Recognition of a Pectobacterium AraC/XylS-type domain by an antibody Fv

The starting design was an antibody Fv set against a helix-turn-helix AraC/XylS-type domain-containing protein from Pectobacterium.

Target: MVATLRRRLSAEQTRFDVLLLETRMQHAMMLVQTTSWSMQRLAEACGYKSSARFSEQFKNRFGCSPTKIR

Starting design: VH: EVQLVESGGGLVQPGGSLRLSCAASGFTSSNYNMHWVRQAPGQGLEWVAYINLYLGIKSYADSVKGRFTISADTSKNTAYLQMNSLRAEDTAVYYCARQDFGIGNPHGTWKLDYWGQGTLVTVSS VL: DIQMTQSPSSLSASVGDRVTITCRASQSIGNWLAWYQQKPGKAPKLLIYSASYLQSGVPSRFSGSRSGTDFTLTISSLQPEDFATYYCQQSAADSDYATFGQGTKVEIK

This is the structural model for those sequences.
């Protein structure tokens, strides 16, 4: 019973994390296309502490770096 | 089942042009980059270009910028490399390779896990 | 541009030997490095991605590791089918190009 509940909570957290990441990345794409903000400013606006982490997540999601969009 | 097949290689004179094709089959995802990688006889691998099929974004190695154009026809699952102003140094086997990408997968970007058999381009007078 | 310095250029080894191949990046590339095996007349085959993850279907005797900008491919016990040329390949997170090392030919002693 406890193990089953623990599995369900973990699965729901995983689905939430995926939705959050997708929301962040769609917001990131919009900002990349509509602003001239630095990579650090873009990262901060999307909830990332570093531009390196932001660029990594963006490239994983979209297949190219944010700077290539511009 | 999953296949990439290159075609269009051959012998061409310096200054000439060729168009390579890479036909893809057996794939179920549309979120991918298609790459061209070449290998001169007895030499190592050299990345040439990619096209992002999702966004249409393209990138080229400095050695081919302005001479080569990558494109794709998604209705045919085919990528192309138009090669103009060919030089002897462009002589190589040209491979196409596929790179899938997706949300939250930091392990997957720019791993070239599917390759074609290669097509030989010889630039010689 | 990011340079990949691969060493050695060639080596001779016997079946059963432990083989180590190194690539050094000229600047930080995080874990964005892959290793490929190529046999004569064949397309390259992916072995390791993201510095240390084994591609599906690749034998567990292959492993990859990273220390800073130094990356290592290890074959723990060389088999007859492992005589080939090996390439590293970078694709840093903030760039939209790739660079291969010059290759390491592993030959039978």
């Amino acid at each position: 019973m406890v193990a089953t509940l623990r599995r369900r909570l973990s699965a729901e957290q995983t689905r939430f994390d995926v939705l959050l990441l997708e929301t962040r990345m769609q917001h990131a794409m919009m900002l990349v296309q509509t602003t001239s903000w630095s990579m650090q400013r873009l990262a901060e606006a999307c909830g990332y502490k570093s531009s390196a982490r932001f660029s990594e997540q963006f490239k994983n999601r979209f297949g190219c770096s944010p700077t290539k969009i511009r | 089942e999953v296949q990439l097949v290159e075609s269009g290689g051959g012998l061409v004179q310096p200054g000439g042009s060729l168009r390579l094709s890479c036909a893809a089959s057996g794939f179920t995802s549309s979120n991918y980059n298609m790459h061209w990688v070449r290998q001169a006889p007895g030499q190592g691998l050299e990345w040439v270009a990619y096209i992002n099929l999702y966004l249409g974004i393209k990138s080229y190695a400095d050695s081919v910028k302005g001479r080569f154009t990558i494109s794709a026809d998604t209705s045919k699952n085919t990528a192309y490399l138009q090669m103009n102003s060919l030089r002897a140094e462009d002589t190589a086997v040209y491979y196409c390779a596929r790179q899938d990408f997706g949300i939250g997968n930091p392990h997957g970007t720019w791993k070239l896990d599917y390759w074609g058999q290669g097509t030989l381009v010889t630039v010689s007078s | 541009d990011i340079q990949m310095t691969q060493s050695p250029s060639s080596l001779s080894a016997s079946v059963g030997d432990r083989v180590t191949i190194t690539c050094r990046a000229s600047q930080s590339i995080g874990n964005w490095l892959a290793w490929y095996q190529q046999k004569p007349g064949k397309a390259p085959k992916l072995l390791i991605y993201s510095a240390s993850y084994l591609q599906s279907g690749v034998p567990s005797r292959f492993s990859g590791s990273r220390s800073g900008t130094d990356f290592t491919l290890t074959i723990s016990s060389l088999q007859p089918e492992d005589f080939a040329t090996y390439y590293c390949q970078q694709s840093a997170a903030d760039s939209d190009y790739a660079t291969f090392g010059q290759g390491t030919k592993v030959e039978i002693k």

With each chain numbered sequentially, the site centred on the target's Lys59 to Ser65, where a helix runs into a loop. Heavy-chain Asn33, Asn52 and Gly102 hydrogen-bonded to the backbone of this stretch, while heavy-chain Phe101 lay against target Arg61, Phe62 and Gly63. The light chain engaged target Glu56, Lys59 and Ser65. All structures and effects described here were computed, and none was measured by experiment.

The first design combined heavy-chain Gly102 to Lys in CDR-H3 with light-chain Asp94 to Gln and Asp96 to His in CDR-L3. Predicted binding fell steeply, and no reliable pose emerged. Gly102 had formed a backbone hydrogen bond with target Asn60, and Asp96 had bonded to target Ser65 beside the positively charged Lys68. Either loss could have mattered, whereas Asp94 had only grazed the target.

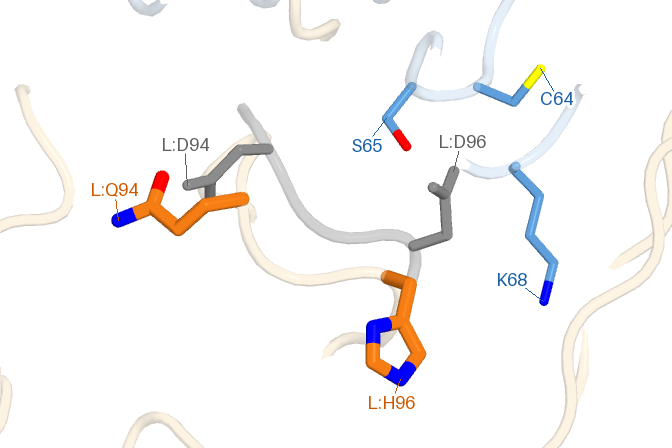
Light-chain Asp96 to His and Asp94 to Gln are overlaid on the earlier pose near target Cys64, Ser65 and Lys68, with old side chains gray, new ones orange and target residues blue. Throughout, dashed lines are the polar contacts of just the one model drawn; only those that persist from model to model count as bonds in the text.

With heavy-chain Leu55 to Trp in CDR-H2, heavy-chain Phe101 to Leu and light-chain Asp94 to Thr, computed affinity decreased greatly. The complex could not be modelled with confidence. Tryptophan may have been too bulky where Leu55 met target Met29, or leucine a poor substitute for the flat ring over target Arg61 to Gly63.

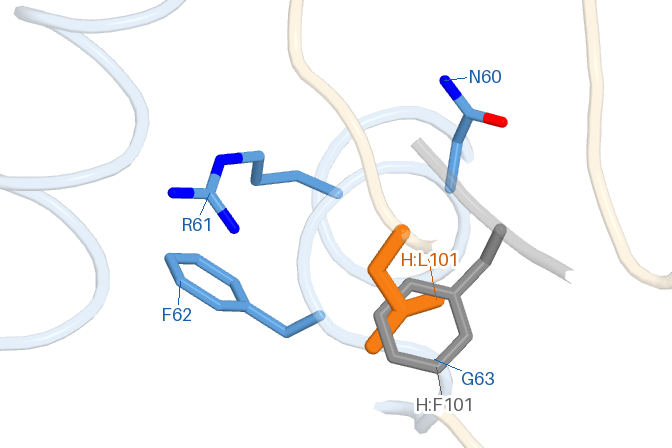
Heavy-chain Phe101 to Leu is shown with target Asn60 to Gly63.

According to the prediction, a design carrying heavy-chain Tyr54 to Leu and Ile57 to Leu, both in CDR-H2, and light-chain Asp94 to Glu bound better than the start. It became the current lead. Leu54 preserved the hydrophobic contact with target Phe62, while Leu57 kept target Lys68 but gave up Cys64 and Ile69. The longer Glu94 reached target Ser55, as did light-chain Ala93, which may have contributed to the gain.

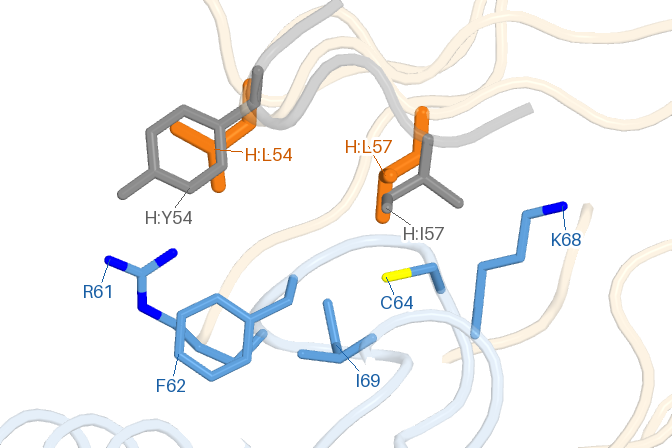
Heavy-chain Ile57 to Leu and Tyr54 to Leu appear beside target Arg61, Phe62, Cys64, Lys68 and Ile69.

Heavy-chain Leu54 to Ala, Leu57 to Gln and Phe101 to Tyr were together judged strongly destabilizing for the modelled complex. Gln57 touched more of the target and Tyr101 kept the old ring's partners, but Ala54 no longer reached target Phe62. Heavy-chain Ile103 also came away from target Val18, Leu21 and Glu22, so lost hydrophobic packing was a plausible cause.

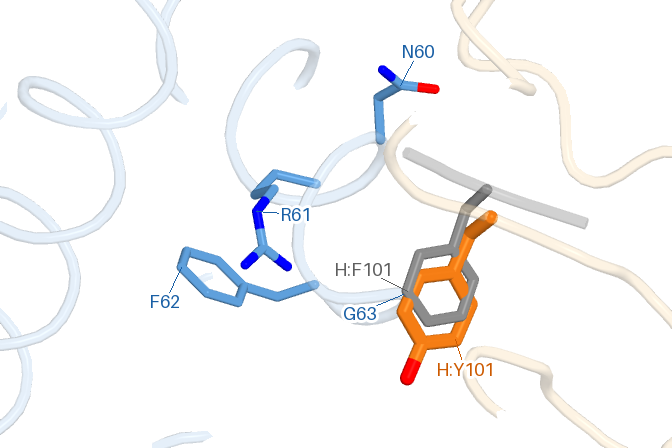
Heavy-chain Phe101 to Tyr is drawn against target Asn60 to Gly63.

When heavy-chain Asn33 to Ala in CDR-H1 was paired with heavy-chain Leu55 to Pro, predicted binding dropped sharply, leaving the pose uncertain. Alanine could not reproduce the side-chain hydrogen bond to the backbone of target Gly63. Leu55 had only brushed the target in the current lead, but proline might have distorted its loop.

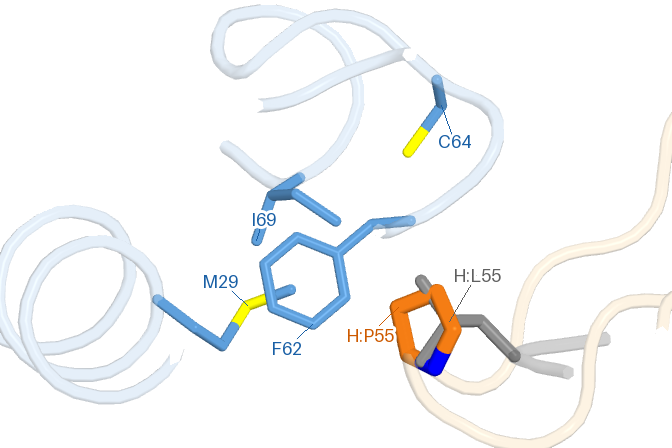
Heavy-chain Leu55 to Pro is shown near target Met29, Phe62, Cys64 and Ile69.

The design joining heavy-chain Asn33 to Ala, heavy-chain Tyr50 to Arg in CDR-H2 and light-chain Ala93 to Ile had a much lower expected affinity and no dependable pose. Besides removing the same hydrogen-bonding group, it put a charge where Tyr50 had skimmed target Gly63 and Cys64. It also added a branched side chain where Ala93 had rested on target Ser55 and Glu56, possibly crowding that helix.

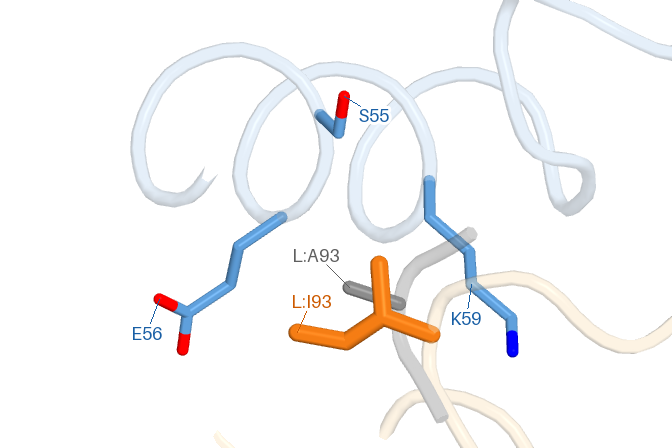
Light-chain Ala93 to Ile is shown with target Ser55, Glu56 and Lys59.

A design with heavy-chain Asn105 to Ser in CDR-H3 and light-chain Ser95 to Ala and Asp96 to Tyr was predicted to bind far worse than the current lead. Its placement was unresolved. Asn105 and Ser95 had bonded to target Asn60 and Lys59, respectively, through backbone atoms that any such replacement retains. Suspicion therefore fell on the loss of Asp96, whose short acidic side chain suited target Ser65 and Lys68.

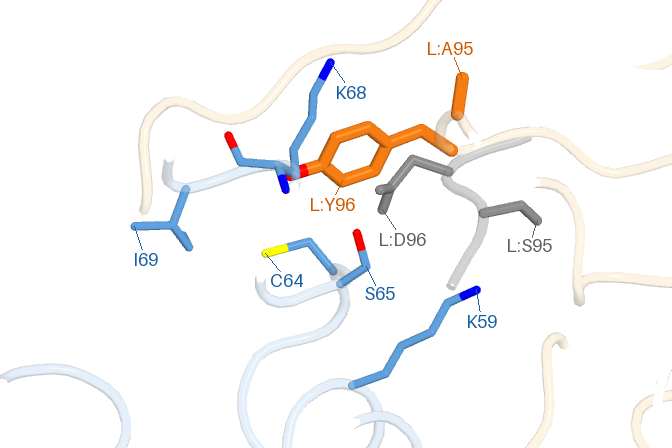
Light-chain Asp96 to Tyr and Ser95 to Ala are overlaid on the earlier pose by target Lys59, Cys64, Ser65, Lys68 and Ile69.

For heavy-chain Asn52 to Val and Lys58 to Gln in CDR-H2, with light-chain Ala93 to Gln, the computed verdict was severe destabilization. No trustworthy pose was found. Valine lacked the amide with which Asn52 had bonded to the backbone of target Phe62, and Gln93 again added bulk beside the helix. Lys58 had held target Lys68 through its backbone and seemed less likely to be responsible.

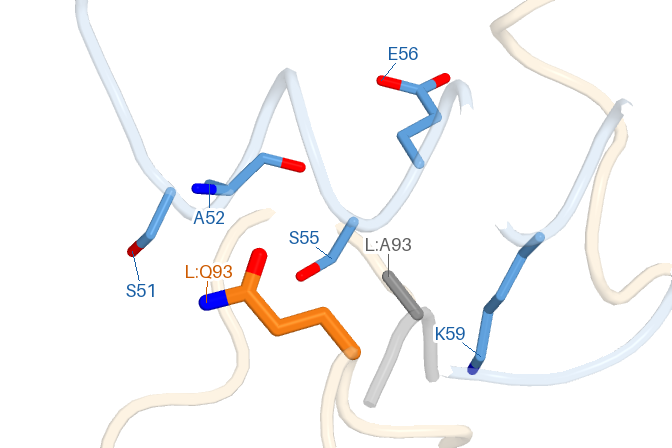
Light-chain Ala93 to Gln is drawn with target Ser51, Ala52, Ser55, Glu56 and Lys59.

On substitution of heavy-chain Tyr50 to Trp, heavy-chain Thr109 to Ser in CDR-H3 and light-chain Ser95 to Val, predicted binding went up. This design became the current lead. The larger indole settled against target Cys64, which tyrosine had scarcely reached, perhaps filling a gap. Val95 kept the backbone bond to target Lys59, and position 109 made no lasting contact before or after. Heavy-chain Gly108 and light-chain Trp32 gained hydrogen bonds to target Asn60 and Glu56, respectively.

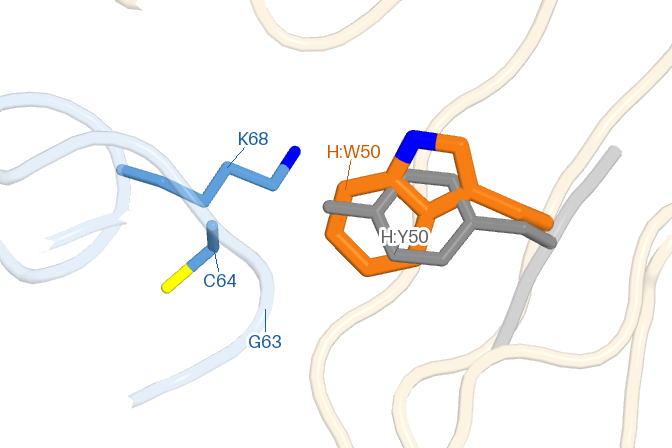
Heavy-chain Tyr50 to Trp is shown beside target Gly63, Cys64 and Lys68.

With heavy-chain Phe101 to Trp and Gly102 to Ala, modelled affinity decreased markedly. Trp101 covered the same target residues as phenylalanine, but Ala102 lost the backbone bond to target Asn60, and the recently gained bonds from heavy-chain Gly108 and light-chain Trp32 disappeared. The loop may have needed glycine's conformational freedom, although the larger ring could have shared the blame.

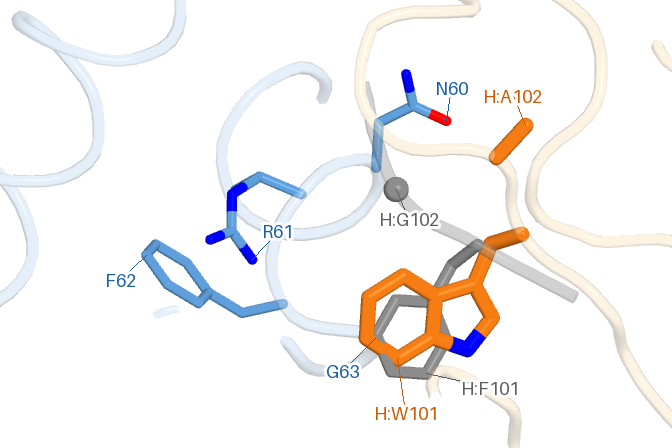
Heavy-chain Phe101 to Trp and Gly102 to Ala appear with target Asn60 to Gly63.

The prediction for heavy-chain Phe101 to Tyr with Ile103 to Phe, both in CDR-H3, was weaker binding than the current lead. Tyr101 again preserved the ring's contacts. Phe103 stayed on target Leu21 and Glu22 but lost Val18 and Arg61, suggesting that a rigid ring fitted this surface less well than isoleucine.

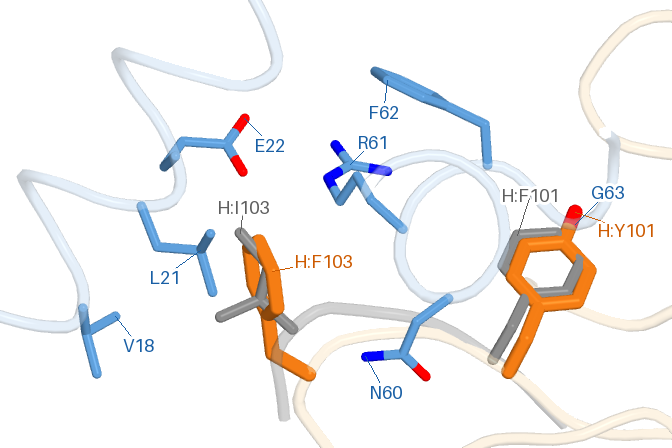
Heavy-chain Phe101 to Tyr and Ile103 to Phe are drawn with target Val18, Leu21, Glu22 and Asn60 to Gly63.

Heavy-chain Asp100 to Tyr and Trp110 to Glu, in CDR-H3, were together computed to stabilize binding, and both passed into the current lead. Neither new residue touched the target consistently, and the packing of Trp110 on target Lys59 was lost, so the benefit was probably indirect. Heavy-chain Ser109 now packed against and hydrogen-bonded to target Asn60, and light-chain Ser91 gained a bond to Lys59. The bonds from heavy-chain Gly108 and light-chain Trp32 lapsed.

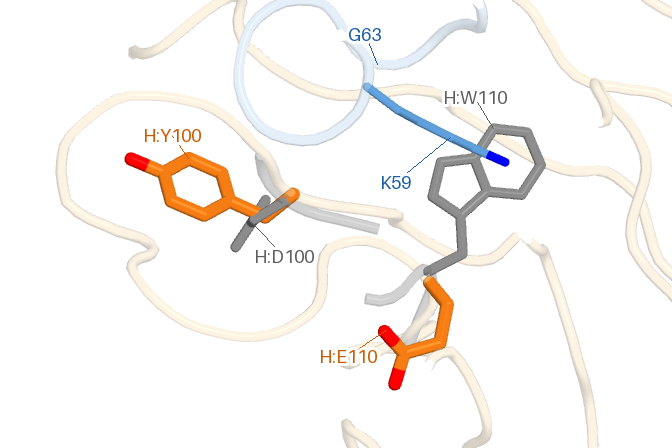
Heavy-chain Trp110 to Glu and Asp100 to Tyr are shown with target Lys59 and Gly63.

With heavy-chain Asn33 to Met, heavy-chain Leu57 to Pro and light-chain Ser91 to Asp in CDR-L3, predicted binding went down heavily and the pose became unreliable. Each replaced a contact residue: Asn33 had bonded to target Gly63, Leu57 had leaned on Cys64, and Ser91 had bonded to Lys59. An acid near that lysine, though chemically attractive, did not rescue the combination.

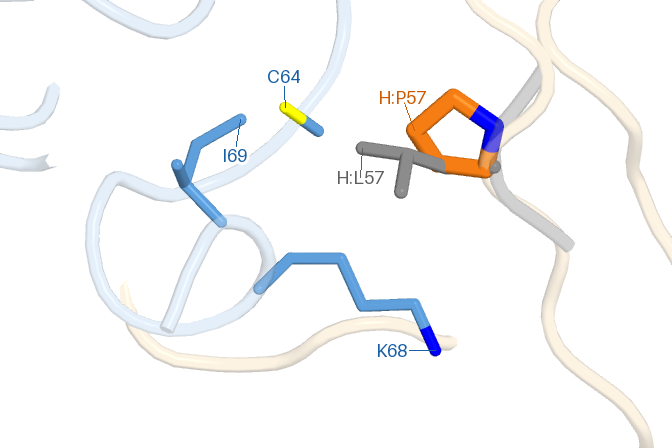
Heavy-chain Leu57 to Pro is overlaid on the earlier pose near target Cys64, Lys68 and Ile69.

The expected affinity of a design with heavy-chain Asn33 to His, Leu55 to Val and Pro106 to Glu, the latter in CDR-H3, decreased substantially. His33 kept the bond to target Gly63, while Val55 and Glu106 remained as peripheral as their predecessors. Heavy-chain Leu57 shifted from target Cys64 to Ile69, but these modest changes did not explain so large a loss.

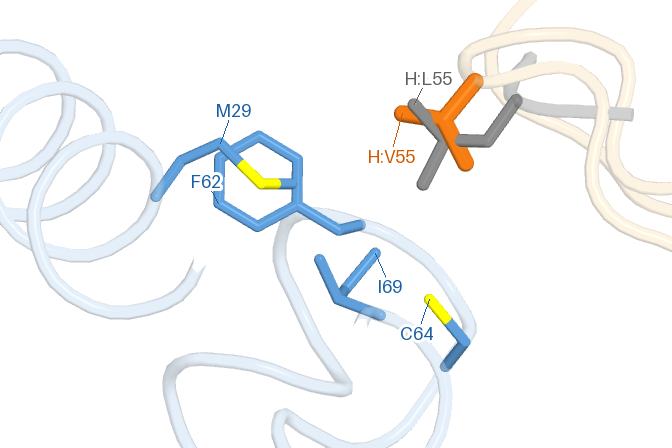
Heavy-chain Leu55 to Val is drawn near target Met29, Phe62, Cys64 and Ile69.

According to the model, heavy-chain Asn33 to Ile and Pro106 to Gln, with light-chain Ala92 to Met in CDR-L3, gave poorer binding than the current lead. Ile33 touched target Gly63 without bonding to it, and heavy-chain Trp50 left Cys64. Met92 kept its backbone bond to target Lys59. A new backbone bond from Gln106 to target Asn60 and renewed packing of light-chain Glu94 on Ser55 apparently did not compensate.

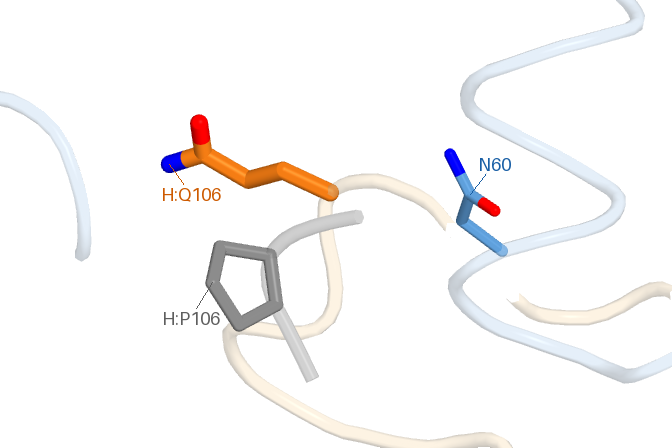
Heavy-chain Pro106 to Gln is shown with target Asn60.

Heavy-chain Leu54 to Met, Phe101 to Trp and Gly108 to Gln were jointly predicted to be destabilizing. The flexible methionine gave up target Phe62 and merely grazed Arg61, a likely source of the loss. Trp101 found no new partners, and Gln108, in CDR-H3, made only glancing contact with target Asn60.

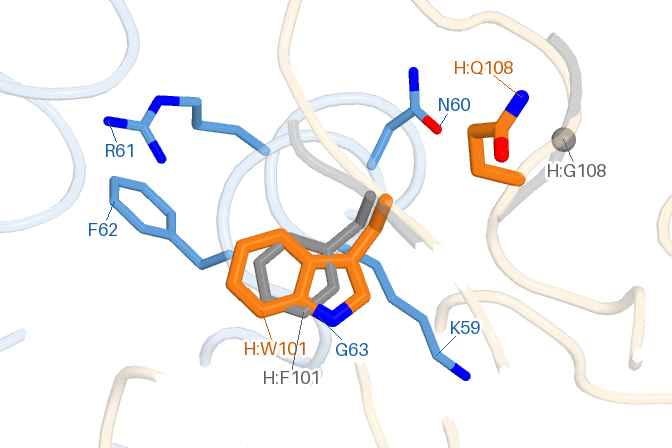
Heavy-chain Phe101 to Trp and Gly108 to Gln appear beside target Lys59 to Gly63.

When heavy-chain Phe101 to Pro accompanied Ser109 to Lys, computed binding fell drastically, with no credible pose. Proline removed the ring over target Arg61 to Gly63 and constrained the loop. Lysine replaced the small hydrogen-bonding partner of target Asn60 with a long cation in an already basic region. Either could have disrupted the fit.

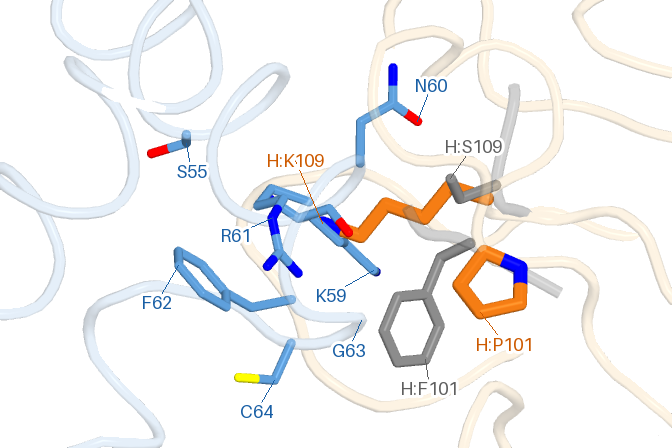
Heavy-chain Phe101 to Pro and Ser109 to Lys are overlaid on the earlier pose with target Ser55 and Lys59 to Cys64.

The best design overall was the one that introduced heavy-chain Tyr100 and Glu110. It also carried heavy-chain Trp50, Leu54, Leu57 and Ser109 and light-chain Glu94 and Val95. Its interface was modelled confidently, and its predicted binding was far better than that of the start.

Final design: VH: EVQLVESGGGLVQPGGSLRLSCAASGFTSSNYNMHWVRQAPGQGLEWVAWINLLLGLKSYADSVKGRFTISADTSKNTAYLQMNSLRAEDTAVYYCARQYFGIGNPHGSEKLDYWGQGTLVTVSS VL: DIQMTQSPSSLSASVGDRVTITCRASQSIGNWLAWYQQKPGKAPKLLIYSASYLQSGVPSRFSGSRSGTDFTLTISSLQPEDFATYYCQQSAAEVDYATFGQGTKVEIK

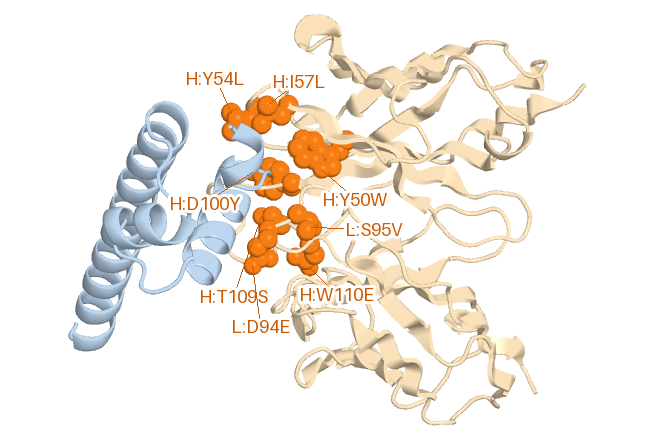
The final complex is shown with the target pale blue, the binder pale orange and side chains differing from the start as orange spheres.

The predictions favored a binder that met the exposed backbone of the target's helix end and loop with small polar groups: heavy-chain Asn33 at Gly63, Asn52 at Phe62 and Gly102 at Asn60, and light-chain Asp96 at Ser65. Heavy-chain Ser109 and light-chain Ser91 added hydrogen bonds to target Asn60 and Lys59, while light-chain positions 92 and 95 held Lys59 through their backbones. Hydrophobic packing came from heavy-chain Phe101 over target Arg61 to Gly63, Leu54 on Phe62, and Trp50 and Leu57 on Cys64.

Every design that replaced heavy-chain Asn33, Leu55, Phe101 or Gly102, or light-chain Asp96, was predicted to bind less well. So were those that enlarged light-chain Ala93 or put proline at heavy-chain position 55, 57 or 101. Because substitutions always came in groups, these preferences remained inferences, but together they favored preserving the polar core and the phenylalanine while adjusting the residues around them.